The target, the calponin-homology (CH) domain of Protein hook from Drosophila grimshawi: NGMYYSLLEWFKTLNLNAPHANAEELADGVALAQALNQFAPESFSDSWLSKIKSSAAGSNWRLRMSNLKKVVEGVYEYYSDVLNYTLQHDFVKPDVQAIAEKCDLTELERLLQLVLGCA

The starting nanobody (VHH): QLQLVESGGGLVQAGGSLRLSCTASGFGFVMGWFRQGPGKEREFVASIIWFLGAVNYADSVKGRFTISRDNAKNTLYLQMNSLKSEDTAVYYCAASGGPSLRGPGLAGSYDYWGKGTRVTVSS

The predicted pose of the binder on its target:
Amino acid sequence: NGMYYSLLEWFKTLNLNAPHANAEELADGVALAQALNQFAPESFSDSWLSKIKSSAAGSNWRLRMSNLKKVVEGVYEYYSDVLNYTLQHDFVKPDVQAIAEKCDLTELERLLQLVLGCA
Amino acid sequence: QLQLVESGGGLVQAGGSLRLSCTASGFGFVMGWFRQGPGKEREFVASIIWFLGAVNYADSVKGRFTISRDNAKNTLYLQMNSLKSEDTAVYYCAASGGPSLRGPGLAGSYDYWGKGTRVTVSS
């Protein structure tokens, strides 16, 4: 979890429209998606970003989970297609339900690592 | 400041194997191996995203070399099999100081470097 706070401090320096100062603000996936759009707009286009429900904050965790799934799917495609990394067999995907429902910091750390890898 | 110390280099016959180690005083977001052969520029060998375990290899070593890490020991490894004379080089461990994963094959993407360990492959 020590890595989480370092990653968050790095993430907080980004100039994003959505709030992005703490775990609760990241848990709906909106700021994460906006960061990806800034990092790699040809891969995370405005069209892709438009599929993220910006009104998911602070309400139904299933809407937040739906956003996070799109973020994870997009990042995996980017790693494979653009960065040419091979994810190892033992890699475990971030538990987006735990993030969406409970703001689980361990799983959010894993997702944040993936997102910032695209910067 | 991150310190990197390579070991495991030596003389080996073609077709043989060696395992290189790099002990780190901390961790980098991306760690990798580069090498510099006689009269050649430093070239990329392999990289690993430390926390995720995802790997990338230069075409010339793919299938023969395996990069891995031991998080508990802060140690990076390079298992080199089916060695060829053209693998003769000084091998360097490198680490990035930032989270970006772009350009793992570019030496400029790495902020910290070891002093290297020499591998000589005889025919």

The site was mostly helical and largely hydrophobic. On the target, it took in Met3, Ser6, Leu7 and Trp10 near the N-terminus, a helix bearing Tyr78, Tyr79, Val82 and Leu83, a loop with Tyr85, Leu87 and Phe91, and the C-terminal stretch from Glu109 to Ala119. Nothing was measured in a lab: both the structures and the verdicts came from a predictive model. Numbering runs sequentially along each chain, with no antibody scheme.

The first candidate, L101Q in CDR3, made no real difference to the calculation. It replaced a hydrophobic side chain with a polar amide. The model could not place either version reliably on the target, so there were no contacts to compare, and the starting sequence remained the working design.

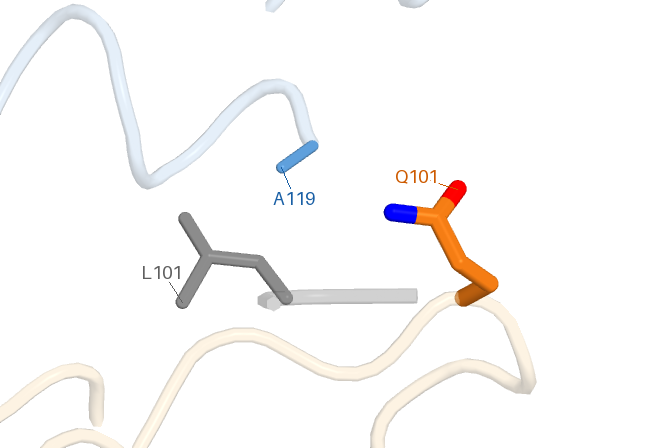
L101Q near target Ala119, with the old binder laid onto the new pose, the old side chain in gray, the new one in orange and the target in blue. Dashes in these pictures mark polar contacts in a single prediction; the description keeps to bonds found in a majority of the models.

Pairing V30F in CDR1 with L52Y in CDR2 gave a predicted loss. Both substitutions put aromatic rings in place of smaller aliphatic groups, but the docking stayed uncertain and neither could be singled out as the cause.

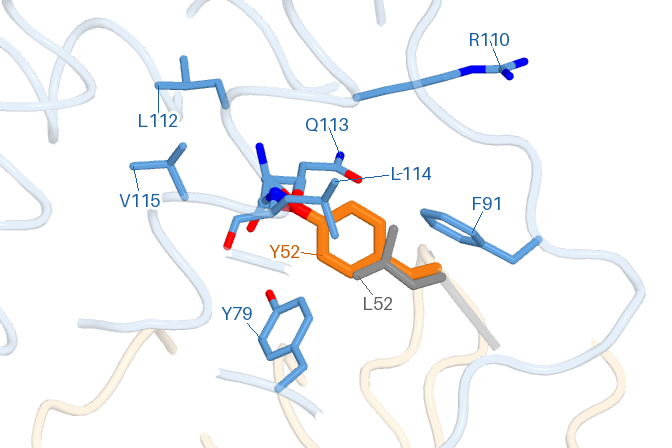
L52Y with target Tyr79, Phe91, Arg110, Gln113 and Leu114.

I49H, in CDR2, left the prediction about where it was. Trading the branched hydrocarbon for an imidazole did not settle the binder into a defined position.

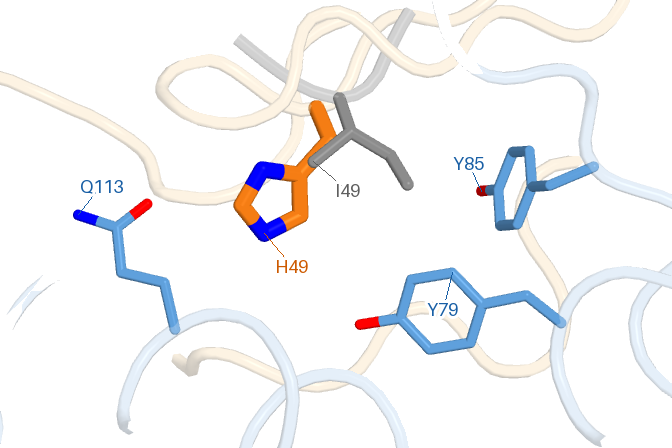
I49H with target Tyr79, Tyr85 and Gln113.

The CDR3 pair S100H and R102K came out level with the working design. One enlarged a small polar residue and the other preserved a positive charge, again with no dependable contacts to interpret.

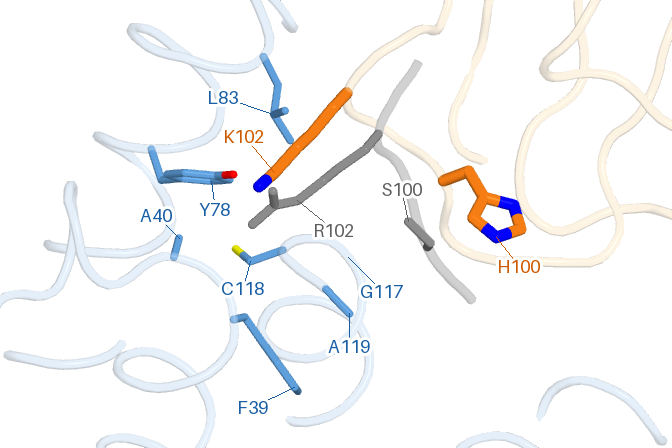
S100H and R102K with target Phe39, Tyr78, Leu83, Cys118 and Ala119.

F51Y was neither favored nor disfavored by the calculation. It added only a hydroxyl to a CDR2 ring, and the binding mode remained unresolved.

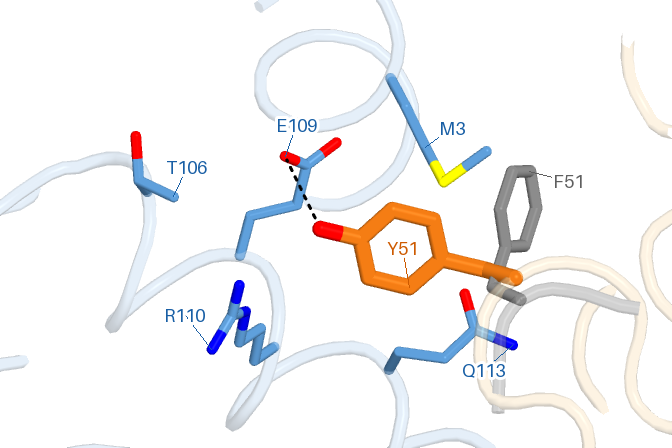
F51Y with target Met3, Glu109, Arg110 and Gln113.

With V55Y, the nanobody was about as likely to bind as before, by the model. A larger, aromatic side chain at this end of CDR2 brought no trustworthy placement either.

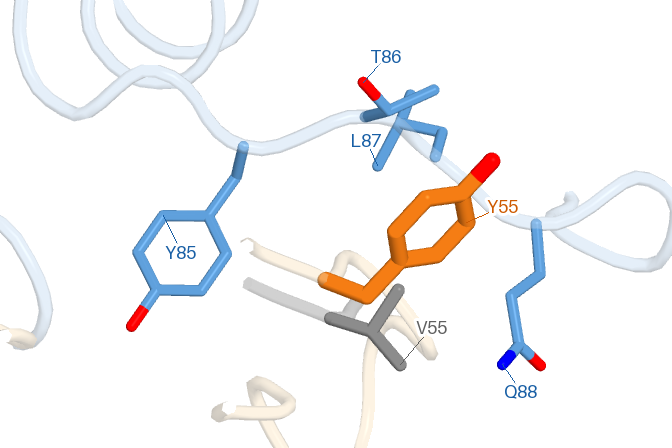
V55Y beside target Tyr85, Thr86, Leu87 and Gln88.

I49R was disfavored by the calculation. Since histidine had been tolerated here, a long, charged side chain may have been harder to accommodate, though no reliable structure supported that inference. The working design was still the starting sequence.

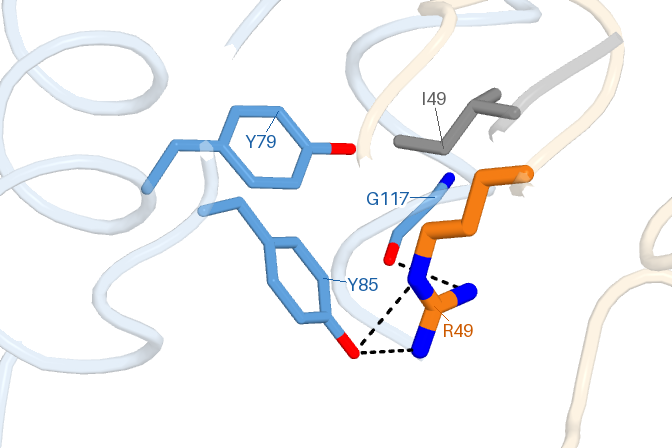
I49R with target Tyr79, Tyr85 and Gly117.

Combining A54V in CDR2 with P104M in CDR3 produced a predicted gain. The model now gave a well-defined complex, in which binder Val54 rested against target Tyr85 and binder Met104 just grazed the same residue. Valine offers an aromatic ring more hydrophobic surface than alanine does, while replacing proline frees the loop backbone. Either could have mattered, and they were never tested apart. Both went into the working design.

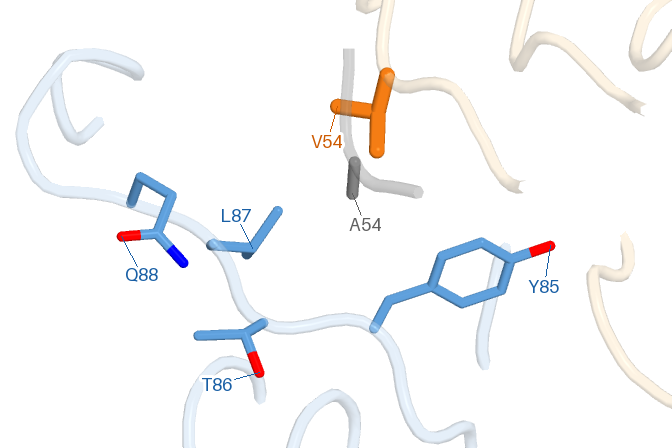
A54V beside target Tyr85, Thr86, Leu87 and Gln88.

F51W together with G98I brought a large predicted loss. Binder Phe51 had lain against target Met3, Leu7 and Gln113, and binder Gly98 had brushed target Trp10. With both enlarged, the complex was no longer well defined. Crowding near the target's N-terminal helix was a plausible cause, as was the loss of glycine's flexibility, but the blame could not be divided. The pair was dropped.

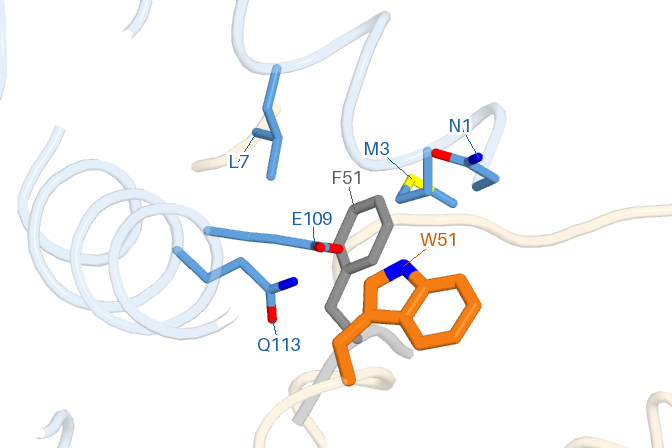
F51W with target Met3, Leu7, Glu109 and Gln113.

P99Y made the nanobody far less likely to bind, by the model. Binder Pro99 had nestled against target Trp10 and Leu116, whereas the tyrosine version could not be docked with confidence. Proline stiffens a loop and presents a compact ring that suits tryptophan, and tyrosine probably supplied neither the shape nor the restraint.

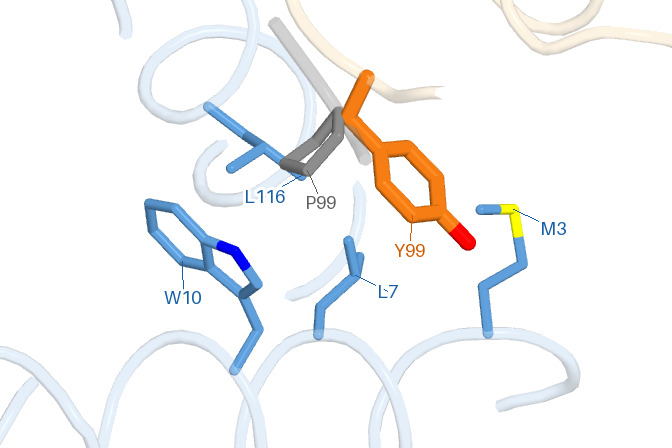
P99Y with target Met3, Leu7, Trp10 and Leu116.

R102H was favored by the calculation and joined the working design. The binder's arginine had hydrogen-bonded to target Tyr78 and to the backbone of Phe39, Cys118 and Ala119, while also leaning on Ala119. Histidine kept the bonds to Tyr78 and Cys118, gave up the rest, and added packing against target Tyr78 and Leu83. A compact ring that can both pack and hydrogen-bond seemed to suit this partly hydrophobic spot better than a long cation, despite the lost bonds.

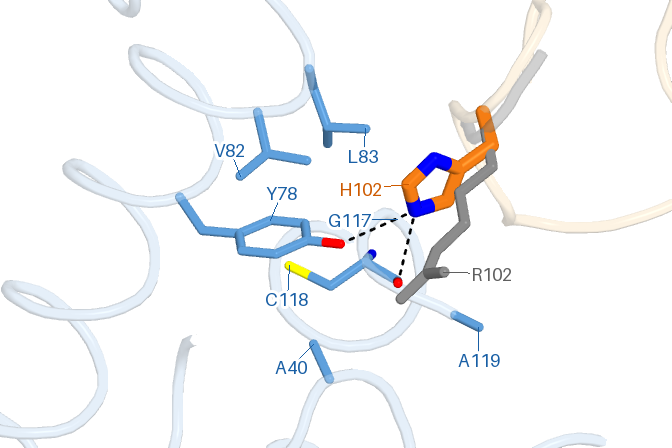
R102H with target Tyr78, Val82, Leu83, Cys118 and Ala119.

In CDR1, F29L registered as a predicted loss. Binder Phe29 had covered target Met3, Ser6 and Leu7, while leucine made only glancing contact with Leu7. Hydrophobicity alone was apparently not enough to span this face of the helix, so the phenylalanine stayed.

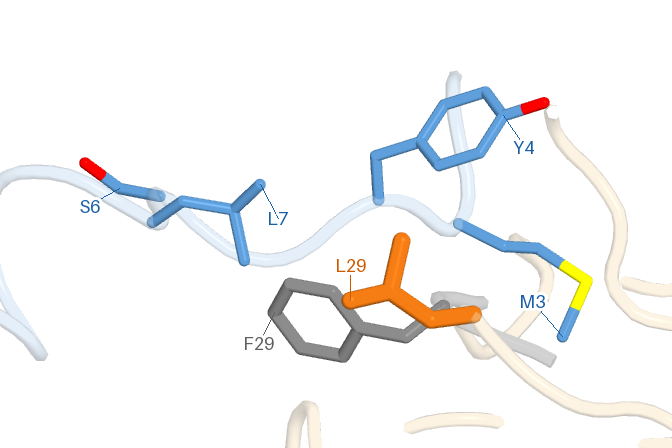
F29L with target Met3, Tyr4, Ser6 and Leu7.

The calculation strongly disfavored P99L. Proline's fit against target Trp10 and Leu116 again gave way to an uncertain placement. Leucine is hydrophobic and smaller than tyrosine, so its failure strengthened the inference that proline's particular geometry mattered.

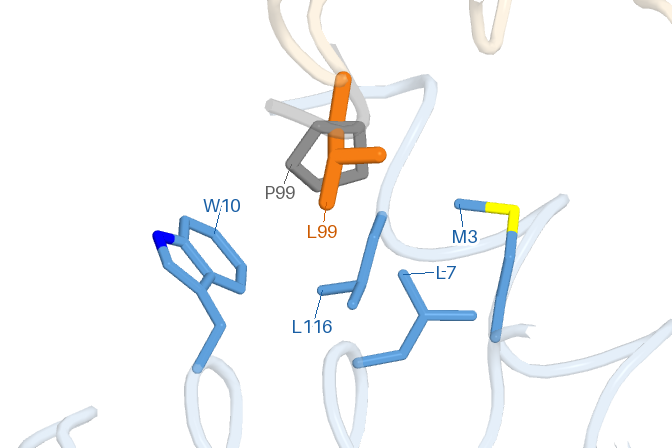
P99L with target Met3, Leu7, Trp10 and Leu116.

S100L led to a large predicted loss and was not kept. Binder Ser100 had sat against target Ala119 and hydrogen-bonded to its backbone. Leucine, whose side chain cannot make that bond, found no consistent partner. The binder also shifted: its Leu101 left target Tyr79 and Leu83, and its Phe29 moved from target Met3 to Leu116. New contacts from binder Phe51 to target Phe91 and from binder Leu52 to target Tyr85 did not compensate. The serine may therefore have helped hold the whole interface in register.

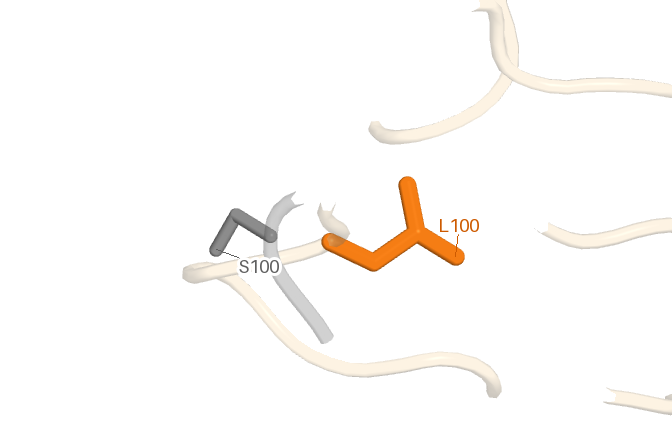
S100L with the old binder laid onto the new pose and no target residue near enough to be drawn.

With F51S, the nanobody became far more likely to bind, by the model. In the working design as it then stood, Phe51 only skimmed target Met3, Glu109 and Gln113. Serine hydrogen-bonded to Glu109 and fitted against both Glu109 and Gln113. A small hydroxyl side chain probably matched these polar neighbors better than a bulky ring. That reading also fitted the lack of benefit from tyrosine and from the pair containing tryptophan, although those were tried in earlier backgrounds. Ser51 was carried forward.

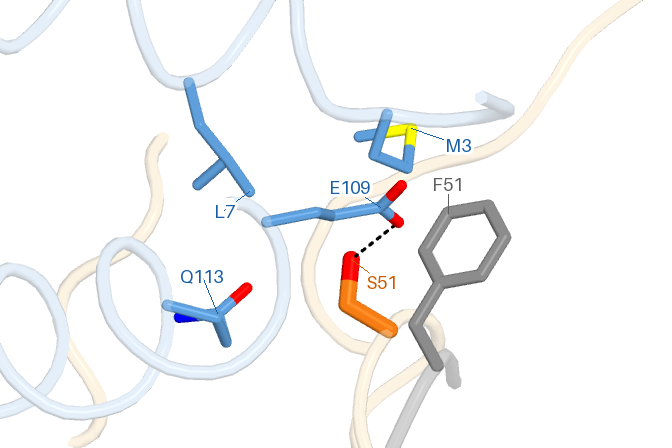
F51S with target Met3, Leu7, Glu109 and Gln113.

P99Y, now tried alongside Ser51, was heavily disfavored by the calculation. Binder Pro99 had been contacting target Trp10 and Leu116, with a hydrogen bond from its backbone to target Gln113. Tyrosine kept Leu116 and reached target Met3, but lost Trp10 and that bond. The binder moved, so that its Ser47 hydrogen-bonded to target Tyr85, its Ile49 met target Tyr79, and its Ser51 bonded to target Gln113. Meanwhile binder Phe29 came away from target Met3, Ser6 and Leu7. The larger ring appeared to displace CDR1 from that helix, and proline was retained.

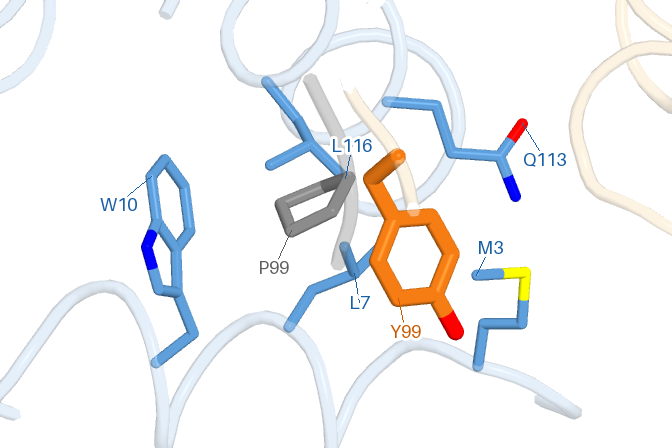
P99Y with target Met3, Leu7, Trp10, Gln113 and Leu116.

The best design of the series carried A54V, P104M, R102H and F51S. It had a confidently modelled interface and represented a large predicted gain over the start.

Its sequence: QLQLVESGGGLVQAGGSLRLSCTASGFGFVMGWFRQGPGKEREFVASIIWSLGVVNYADSVKGRFTISRDNAKNTLYLQMNSLKSEDTAVYYCAASGGPSLHGMGLAGSYDYWGKGTRVTVSS

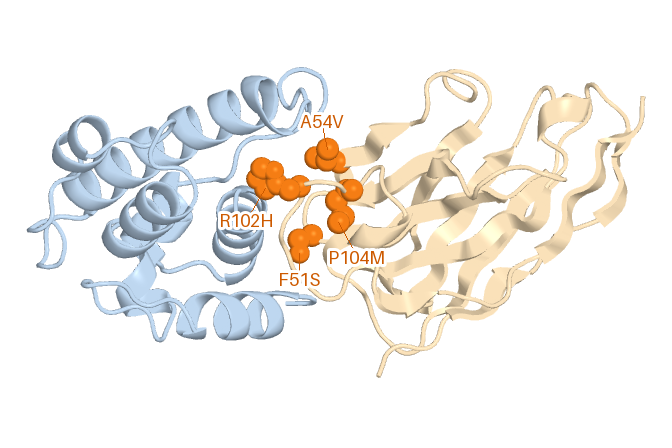
The whole final complex, with the target in pale blue, the binder in pale orange and the side chains that differ from the start as orange spheres.

Overall, the predictions favored hydrophobic coverage from all three binder loops, supported by a few well-placed hydrogen bonds. In CDR1, that meant aromatic rings on the target's N-terminal helix, with Phe27 on Met3 and Phe29 across Met3, Ser6, Leu7 and Trp10. In CDR2, aliphatic side chains did most of the packing: Ile49 on target Tyr85 and Gln113, Leu52 on target Phe91, Arg110, Gln113 and Leu114, and Val54 on target Tyr85, Leu87 and Phe91. Between them, position 51 did best as a small hydrogen-bond donor facing target Glu109.

In CDR3, the favored arrangement had Pro99 against target Trp10 and Leu116, and Ser100 bonded to the backbone of target Ala119. Binder Leu101 lay on target Tyr79, Leu83 and Gly117, with a backbone-to-backbone bond to Gly117, while binder His102 combined ring packing with bonds to target Tyr78 and Cys118. The predictions argued against bulky replacements at binder positions 99 and 100, shrinking Phe29 to leucine, and arginine at 49. They also disfavored enlarging 30 with 52, or 51 with 98, although that evidence applied only to the pairs.